Changing an antibody Fv against a transposase InsH domain

The target was a transposase InsH N-terminal domain-containing protein from Pseudomonadota.

Target sequence: MLSLFADQERKAKLDSLGDPLTLLNKHVDFAALAVEIDRWAPRPSRAKGGRSPYPTELMTRLLILQHLFNLSDEQMEYQLLDRMSFQRFAGLKHAGRVPDRNTICVFRERLLQANVEHQIFAEVHRQLQ

Starting Fv, numbered sequentially along each chain: VH: QVQLQESGPGLVKPSETLSLTCTVSGFFDFFVNYHWVRQAPGKGLEWLGVINLLTLSDYNTPFTSRLTISVDTSKNQFSLKLSSVTAADTAVYYCARTYQGGSDHWGQGTLVTVSS VL: EIVLTQSPDFQSVTPKEKVTITCRASQSILGSLHWYQQKPDQSPKLLIKHAKTLQSGIPSRFSGSGSGTDFTLTINSLEAEDAATYYCQQNFFWLATFGQGTKLEIK

Backbone model:
């Protein structure tokens, strides 16, 4: 079997992972969660360059993907560029632009400094039960 | 804090099904991945498969026809079933968990011998 | 499938020497490479995750480097307690594979 065929089989398997994302969309109110996250860990308000151009809801969806699939910031950026199912879950449009690893890192550090990452995962867990 | 412990029969007859359970103490989290890894005597580590609490599972390619990994959240357990075993399946079986990277917590391992 | 090939398979080393173990991936795994130490009759212990991040409680003589396909674990001044078998492991996507292992013995 050529290496190309093995890669195609793995890619087809990855595309079948849409069921967990559908489950998350059905049961988790990410918009409401994003409102609470902005309250728990307020966005930087002073510097023009210190605020992410991406909505908190989008960044929260990426955080959930990252932890669900155990991805580093670098892996998350790569997979987000490579996978239409991740882009659709995050609500990314045909602009061809995705958050890079630094943007993901800054968002996670904002949550860690506010000590609320556990609360986010606990709330997602509560909504999925 | 988090502890994992394997349990199950130490002896299994050829052609039968090997069945193991990993009990997880502490919080059984949706965002933690749970793994089975084995090590034949004198050999290296071999990854078998992974599961999470959304019941998403996947298996190492040679095992896809024989291996089932499942989770029971009411008991804080995840399990392995490996059918049609042979002597080549004799190994120490480990359960492990992964959070944001490599496997940071491991069970102590349990030896399973496949013999007549 | 992503195959990890470690080198060497075995090395007998003198205390205080620098030891280098390599791990080569059959295709790029970016930085998704982790290192484990396993002593006889013990479970594996995570040393380094994401190629370079030293885990809490691991002595600073351990370091990791690399990205893409070529990775290195370095023990800068070997101690007797470092006699063990070392494994690399990738999880570029959540499927994982281990290298075949490198056994270090002390002369």
């Amino acid at each position: 079997m050529l290496s190309l065929f093995a890669d195609q089989e793995r890619k087809a398997k990855l595309d079948s992972l849409g069921d967990p994302l559908t489950l998350l969309n059905k049961h988790v109110d990410f918009a409401a969660l994003a409102v609470e996250i902005d309250r728990w860990a307020p966005r930087p308000s002073r510097a023009k360059g210190g605020r992410s151009p991406y909505p908190t809801e989008l960044m929260t969806r990426l955080l959930i993907l990252q932890h669900l699939f155990n991805l580093s910031d670098e892996q998350m950026e790569y997979q987000l560029l490579d996978r239409m199912s991740f882009q659709r879950f995050a609500g990314l449009k045909h602009a061809g632009r995705v958050p890079d690893r630094n943007t993901i890192c800054v968002f996670r550090e904002r949550l860690l400094q506010a000590n609320v990452e556990h609360q986010i995962f606990a709330e997602v867990h509560r909504q999925l039960q | 804090q988090v502890q994992l412990q394997e349990s199950g029969p130490g002896l299994v007859k050829p052609s039968e099904t090997l069945s193991l359970t990993c009990t997880v103490s502490g919080f059984f989290d949706f965002f933690v991945n749970y793994h089975w890894v084995r090590q034949a005597p004198g050999k290296g580590l071999e990854w078998l498969g992974v599961i999470n609490l959304l019941t998403l599972s996947d298996y190492n390619t040679p095992f896809t026809s024989r291996l089932t990994i499942s989770v029971d959240t009411s008991k804080n357990q995840f399990s392995l079933k490996l059918s049609s075993v042979t002597a080549a399946d004799t190994a120490v079986y480990y359960c492990a968990r992964t959070y944001q990277g490599g496997s940071d917590h491991w069970g102590q391992g349990t030896l399973v011998t496949v013999s007549s | 499938e992503i195959v990890l090939t470690q080198s060497p398979d075995f090395q007998s080393v003198t205390p205080k020497e620098k030891v280098t173990i390599t791990c080569r991936a059959s295709q790029s795994i970016l930085g998704s490479l982790h290192w484990y130490q396993q002593k006889p009759d013990q479970s594996p212990k995570l040393l380094i995750k994401h190629a370079k991040t030293l885990q809490s409680g691991i002595p600073s003589r351990f370091s990791g480097s690399g990205s893409g396909t070529d990775f290195t674990l370095t023990i800068n001044s070997l101690e007797a307690e470092d006699a063990a078998t070392y494994y690399c492991q990738q999880n570029f996507f959540w499927l994982a594979t281990f290298g075949q292992g490198t056994k270090l013995e002390i002369k």

Every structure and binding outcome here was computed, and none was checked by experiment.

Our first candidate, heavy-chain F30->G with L54->N, was predicted to rank far below the starting sequence. F30 had rested against target H125 and L128, and L54 against target L68. No reliable pose emerged afterward, perhaps because glycine and asparagine could not replace that nonpolar surface.

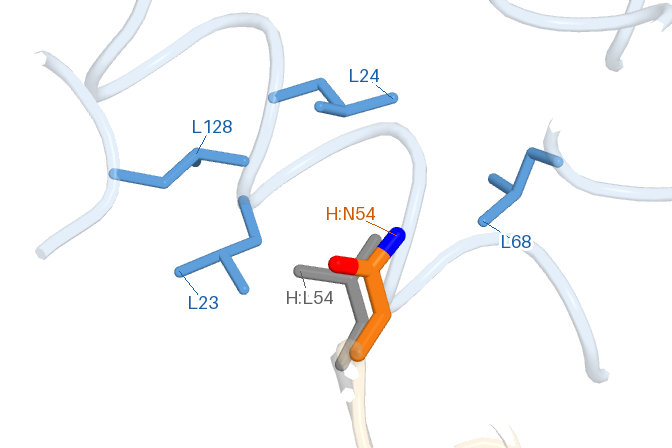
Heavy-chain L54->N is overlaid on the earlier pose, old side chain gray and new orange, with target L24, L68 and L128 in blue. These views use one predicted model apiece and draw its polar contacts as dashes; the description keeps to bonds found in a majority of the models.

Swapped into the parent sequence, meaning the best design so far, heavy-chain Y99->W and light-chain S32->R impaired predicted binding. The tyrosine had touched target H67, and the serine had hydrogen-bonded to target Q75. Both replacements were bulkier and may have crowded the interface, but their placement was uncertain.

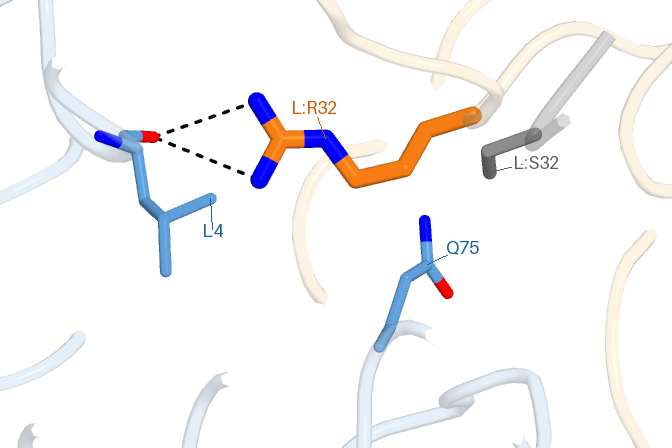
Light-chain S32->R is shown with target L4 and Q75.

Heavy-chain L53F came next, written here as L53->F, together with L56->M, and the prediction against the parent sequence was stronger binding. L53 had lacked a steady partner, whereas the larger phenylalanine just reached target L68, H125 and L128. Methionine kept the old contacts with target P20 and F69 but lost L17, and heavy-chain Y99 gained a hydrogen bond to target E117. These small differences did not clearly explain the gain. Both changes were carried forward.

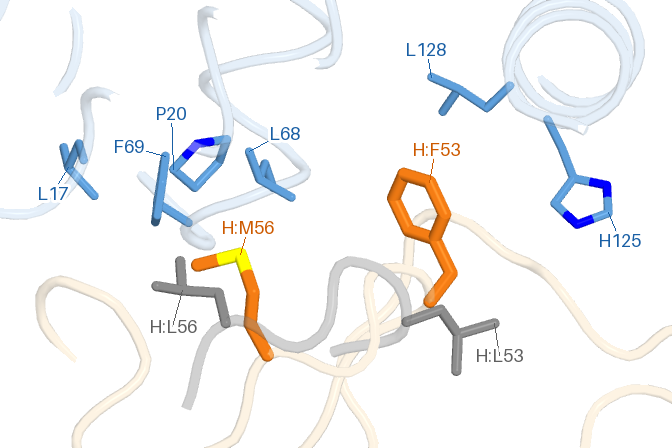
Heavy-chain L53->F and L56->M are shown with target L17, P20, L68, F69, H125 and L128.

According to the structural model, heavy-chain F31->H with S57->G left binding about the same. Histidine kept target H67 and F121 but traded nonpolar I64 and V124 for E117, while glycine grazed target M1 and L2. The pose shifted, bringing heavy-chain F30 and F53 onto target F121, which may have compensated. The parent sequence stayed.

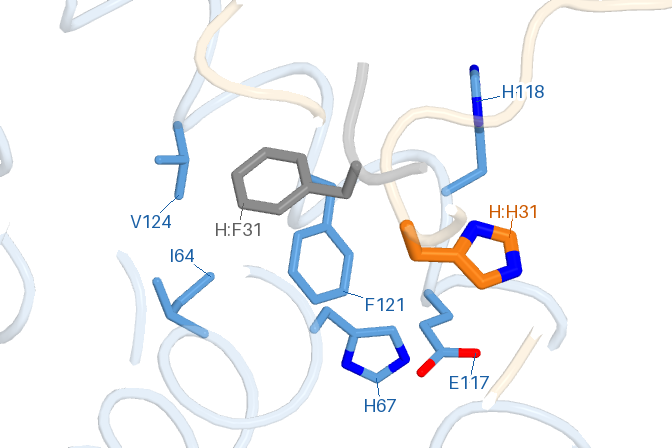
Heavy-chain F31->H is shown with target I64, H67, E117, F121 and V124.

Grafting heavy-chain G101->K onto the parent sequence greatly loosened its predicted grip. This CDR-H3 glycine had hydrogen-bonded through its backbone to target N70. Lysine gave no dependable pose, suggesting that a long, positively charged side chain was hard to accommodate here.

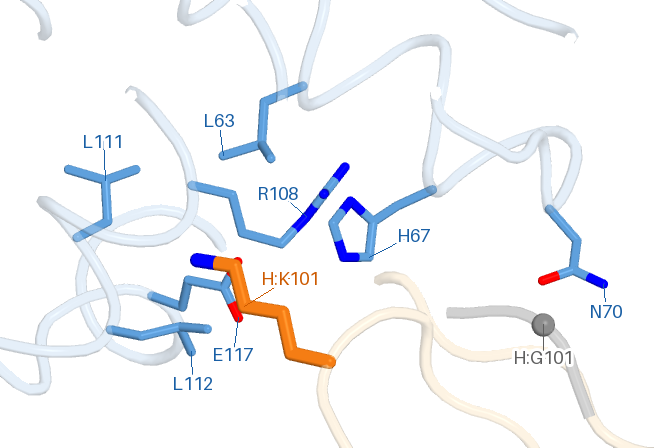
Heavy-chain G101->K is overlaid on the earlier pose near target H67, N70, R108 and E117.

Computation placed heavy-chain L54->K with M56->D far below the parent sequence. In CDR-H2, the leucine had covered target L68 and L128, and the methionine target P20 and F69. The candidate could not be placed with confidence, plausibly because burying charges against nonpolar groups is costly.

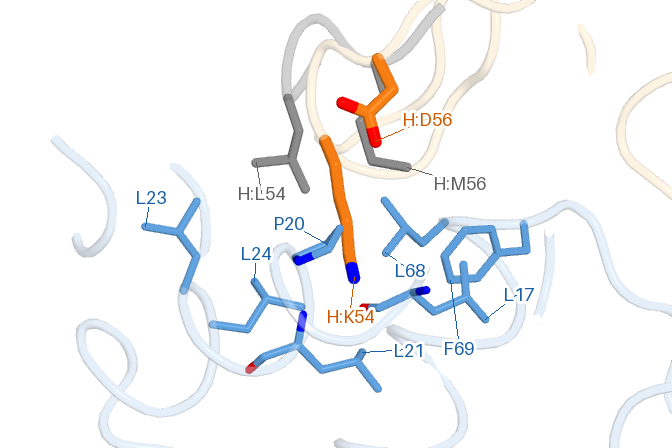
Heavy-chain L54->K and M56->D are overlaid on the earlier pose near target P20, L24, L68 and F69.

Introduced into the parent sequence, heavy-chain G101->Q greatly boosted predicted binding. Where glycine had offered only a backbone bond, glutamine hydrogen-bonded to target Q75 and the backbone of target N70, and lay against target S72. Its neutral amide, both donor and acceptor, seemed well suited to this polar patch. The pose also moved: heavy-chain F28 engaged target H118 and F121, while heavy-chain F31 left target I64, F121 and V124. This change was kept.

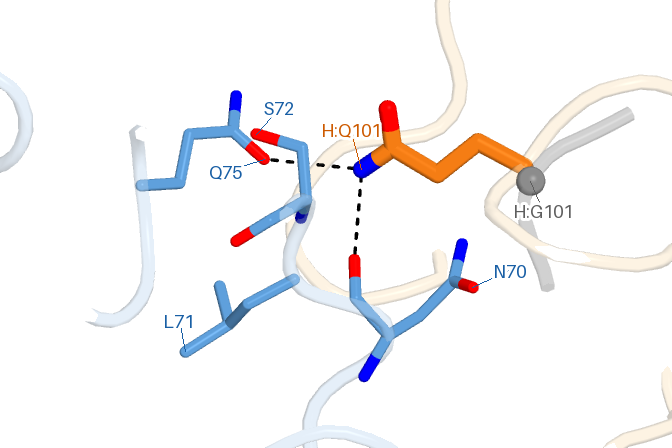
Heavy-chain G101->Q is shown with target N70, L71, S72 and Q75.

Heavy-chain F30->I with Y99->E, compared with that new parent sequence, was predicted to bind far more weakly. F30 had nestled among target L63, I64, E117 and I120, but isoleucine met only target H125 in a shifted pose. Y99 had hydrogen-bonded to target R108 and leaned on target L112, whereas glutamate merely brushed target N70. A nearby arginine evidently did not guarantee a salt bridge.

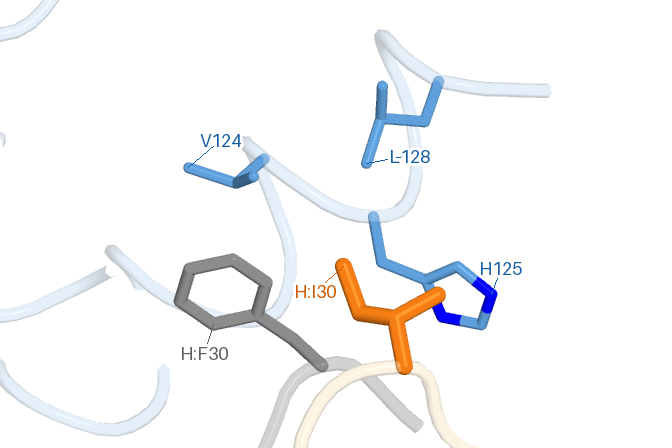
Heavy-chain F30->I is shown near target V124, H125 and L128, with the old binder overlaid on the new pose.

In the model, heavy-chain F28->S with F53->I sharply decreased binding. Serine lost the hold on target H118 and F121. F53 had by then settled against target I64, H67, L68 and F121, yet isoleucine only skimmed target H125 as the pose moved. One or both rings probably helped seat the antibody on these helices.

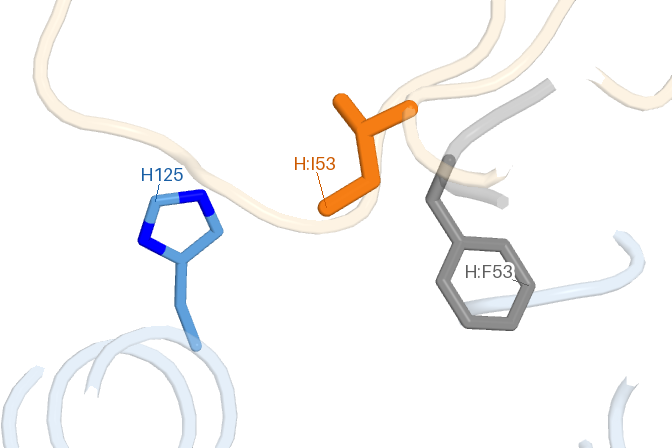
Heavy-chain F53->I is shown near target H125, with the old binder overlaid on the new pose.

Adding heavy-chain F30->I and S57->T to the parent sequence improved its predicted grip. Isoleucine kept target E117 and I120 and gained F121, giving up target L63, I64 and a backbone bond to E117. Neither residue at position 57 made steady contact, so the source of the gain remained unclear. Both changes went forward. Since F30->I was tolerated here, Y99->E became the likelier cause of the earlier loss.

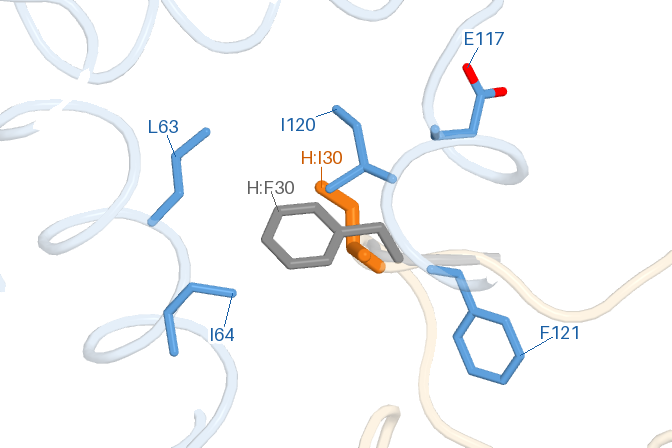
Heavy-chain F30->I is shown with target L63, I64, E117, I120 and F121.

The prediction for heavy-chain Q101->N with light-chain F92->K put it far below the parent sequence. Asparagine, one carbon shorter, lost glutamine's hydrogen bonds and lay against target R108 in an altered pose. F92 had covered target L4, F5, L71 and Q75, while lysine scarcely reached Q75. Either lost reach or lost nonpolar packing could have been responsible.

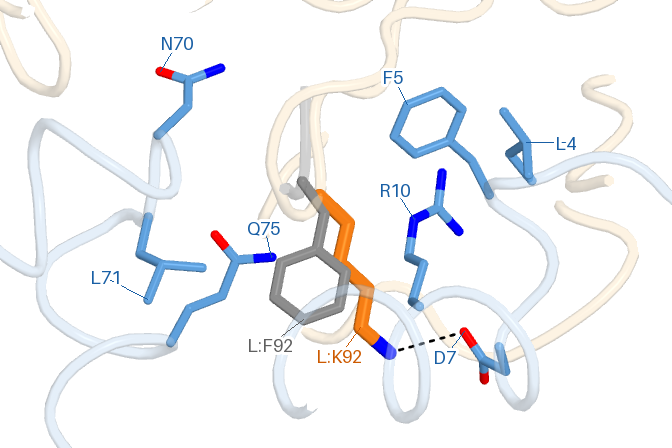
Light-chain F92->K is shown with target L4, F5, L71 and Q75.

Swapped into the parent sequence, heavy-chain Q101->S and light-chain H50->Y severely impaired modelled binding. Serine made only a backbone bond to target N70, presumably being too short to bridge to target Q75. Histidine had grazed target S72, and tyrosine made similarly faint contact along target N70 to S72. The pose shifted, and heavy-chain F28 lost its partners.

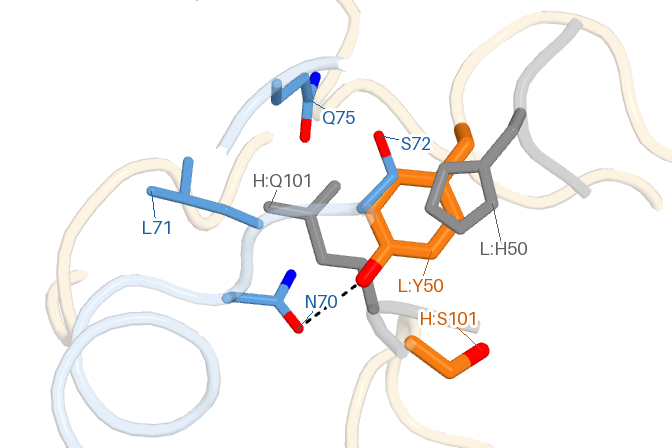
Heavy-chain Q101->S and light-chain H50->Y are shown with target N70, L71, S72 and Q75.

Heavy-chain F28->S with light-chain F93->Q, set against the parent sequence, came out far weaker in the prediction. Serine again let go of target H118 and F121. F93, in CDR-L3, had contacted target R10, L14 and F69, with a backbone bond to F69, but glutamine only brushed target Q79 in a displaced pose. The candidate had probably lost an anchor on each chain.

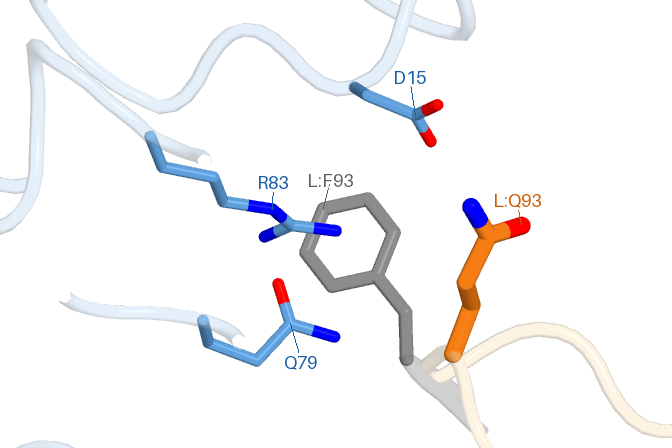
Light-chain F93->Q is shown near target D15, Q79 and R83, with the old binder overlaid on the new pose.

According to the model, light-chain S32->M with F92->L greatly decreased binding. Methionine lacked the hydroxyl of serine, which had hydrogen-bonded to target S72, and leucine offered less surface than the ring beside target L4, F5 and L71. Being nonpolar may not have sufficed at position 92, though with two changes and no trustworthy pose, that remained a guess.

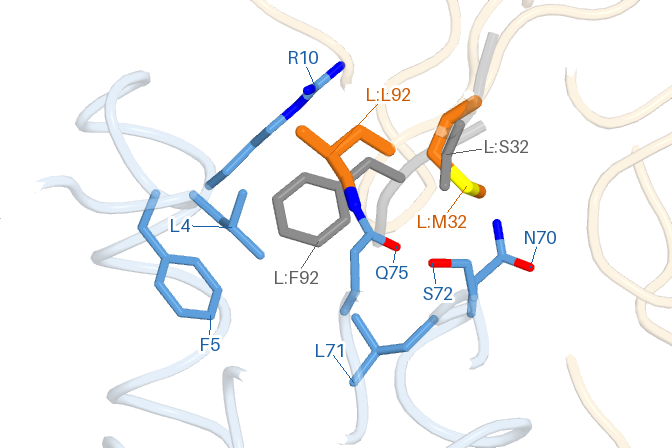
Light-chain S32->M and F92->L are shown with target L4, F5, L71, S72 and Q75.

Grafting heavy-chain Q101->Y and light-chain Q27->W onto the parent sequence loosened its computed grip drastically. Tyrosine still touched target S72 and made a backbone bond to target N70, but the bond to target Q75 vanished and the pose moved. Light-chain Q27 had only skimmed target A6 and D7, and tryptophan found no steady partner, so position 101 seemed the likelier cause.

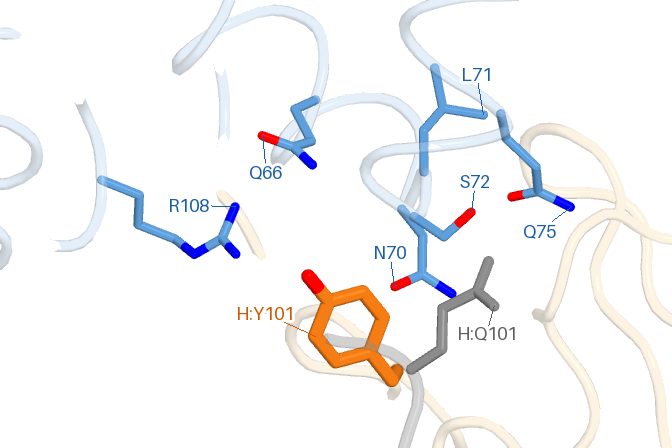
Heavy-chain Q101->Y is shown with target N70, S72, Q75 and R108.

Computation ranked heavy-chain L54->N with light-chain W94->S far below the parent sequence. The leucine had rested on target L24. The tryptophan had spread across target L68, F69 and N70 and hydrogen-bonded to the L68 backbone. No convincing pose remained, possibly because small polar residues left those surfaces uncovered.

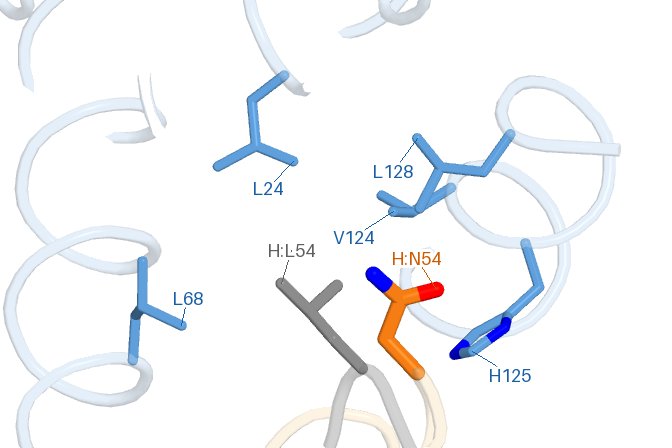
Heavy-chain L54->N is overlaid on the earlier pose near target L24, L68 and L128.

Placed in the parent sequence, heavy-chain F28->L and Y99->H strongly impaired predicted binding. Leucine did not retain target H118 or F121, and histidine left target L112 for glancing contact with target H67 and N70. The pose shifted, suggesting that at least one of these sites needed the larger aromatic side chain.

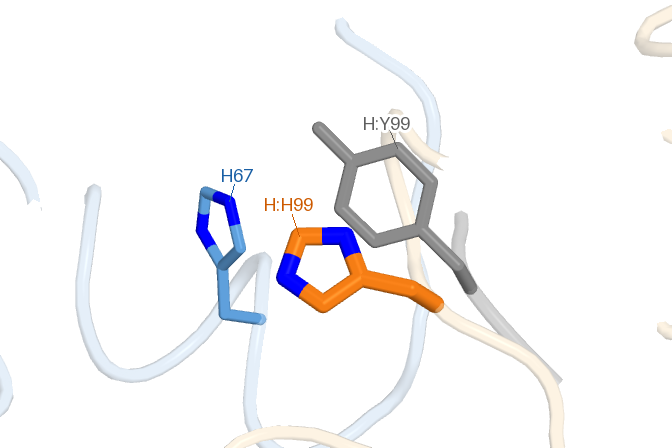
Heavy-chain Y99->H is shown near target H67, with the old binder overlaid on the new pose.

The best design overall therefore carried heavy-chain F30->I, L53->F, L56->M, S57->T and G101->Q, with the light chain unchanged. It was predicted to bind far better than the start, with moderate confidence in its interface.

Final sequence: VH: QVQLQESGPGLVKPSETLSLTCTVSGFFDIFVNYHWVRQAPGKGLEWLGVINFLTMTDYNTPFTSRLTISVDTSKNQFSLKLSSVTAADTAVYYCARTYQQGSDHWGQGTLVTVSS VL: EIVLTQSPDFQSVTPKEKVTITCRASQSILGSLHWYQQKPDQSPKLLIKHAKTLQSGIPSRFSGSGSGTDFTLTINSLEAEDAATYYCQQNFFWLATFGQGTKLEIK

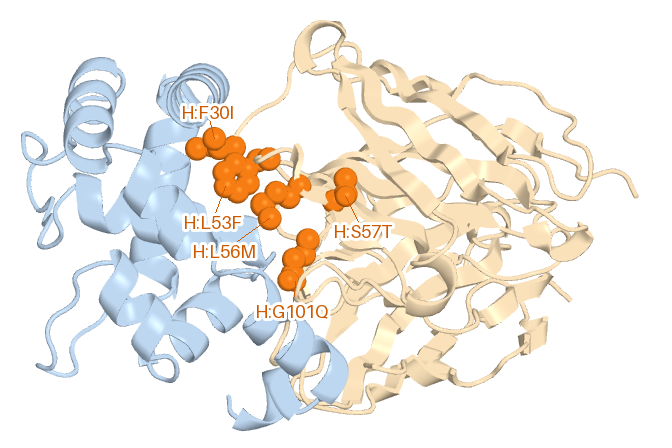
The final complex is shown with the target pale blue, the binder pale orange and the changed side chains as orange spheres.

So what did this target want? Most clearly, the predictions favored glutamine at heavy-chain 101, a neutral amide long enough to link target N70 and Q75. On the target's helices, they favored heavy-chain phenylalanines at 28 and 53 around target F121, with nonpolar heavy-chain I30 and L54, and heavy-chain F31 and Y99 against target L112. Light-chain F92, F93 and W94 supplied aromatic surface for target L4, F5, L14, L68 and F69, while small, polar light-chain S32 bonded to target S72.

The predictions argued against lysine at heavy-chain 101 or shorter or aromatic substitutes for its glutamine, against polar or charged residues at heavy-chain 54 and 56, against bulk at light-chain 32, and against replacing the rings at heavy-chain 28, 53 and 99 or light-chain 92 to 94. Only position 101 was changed alone, so the other preferences remained inferences from paired changes and modelled contacts.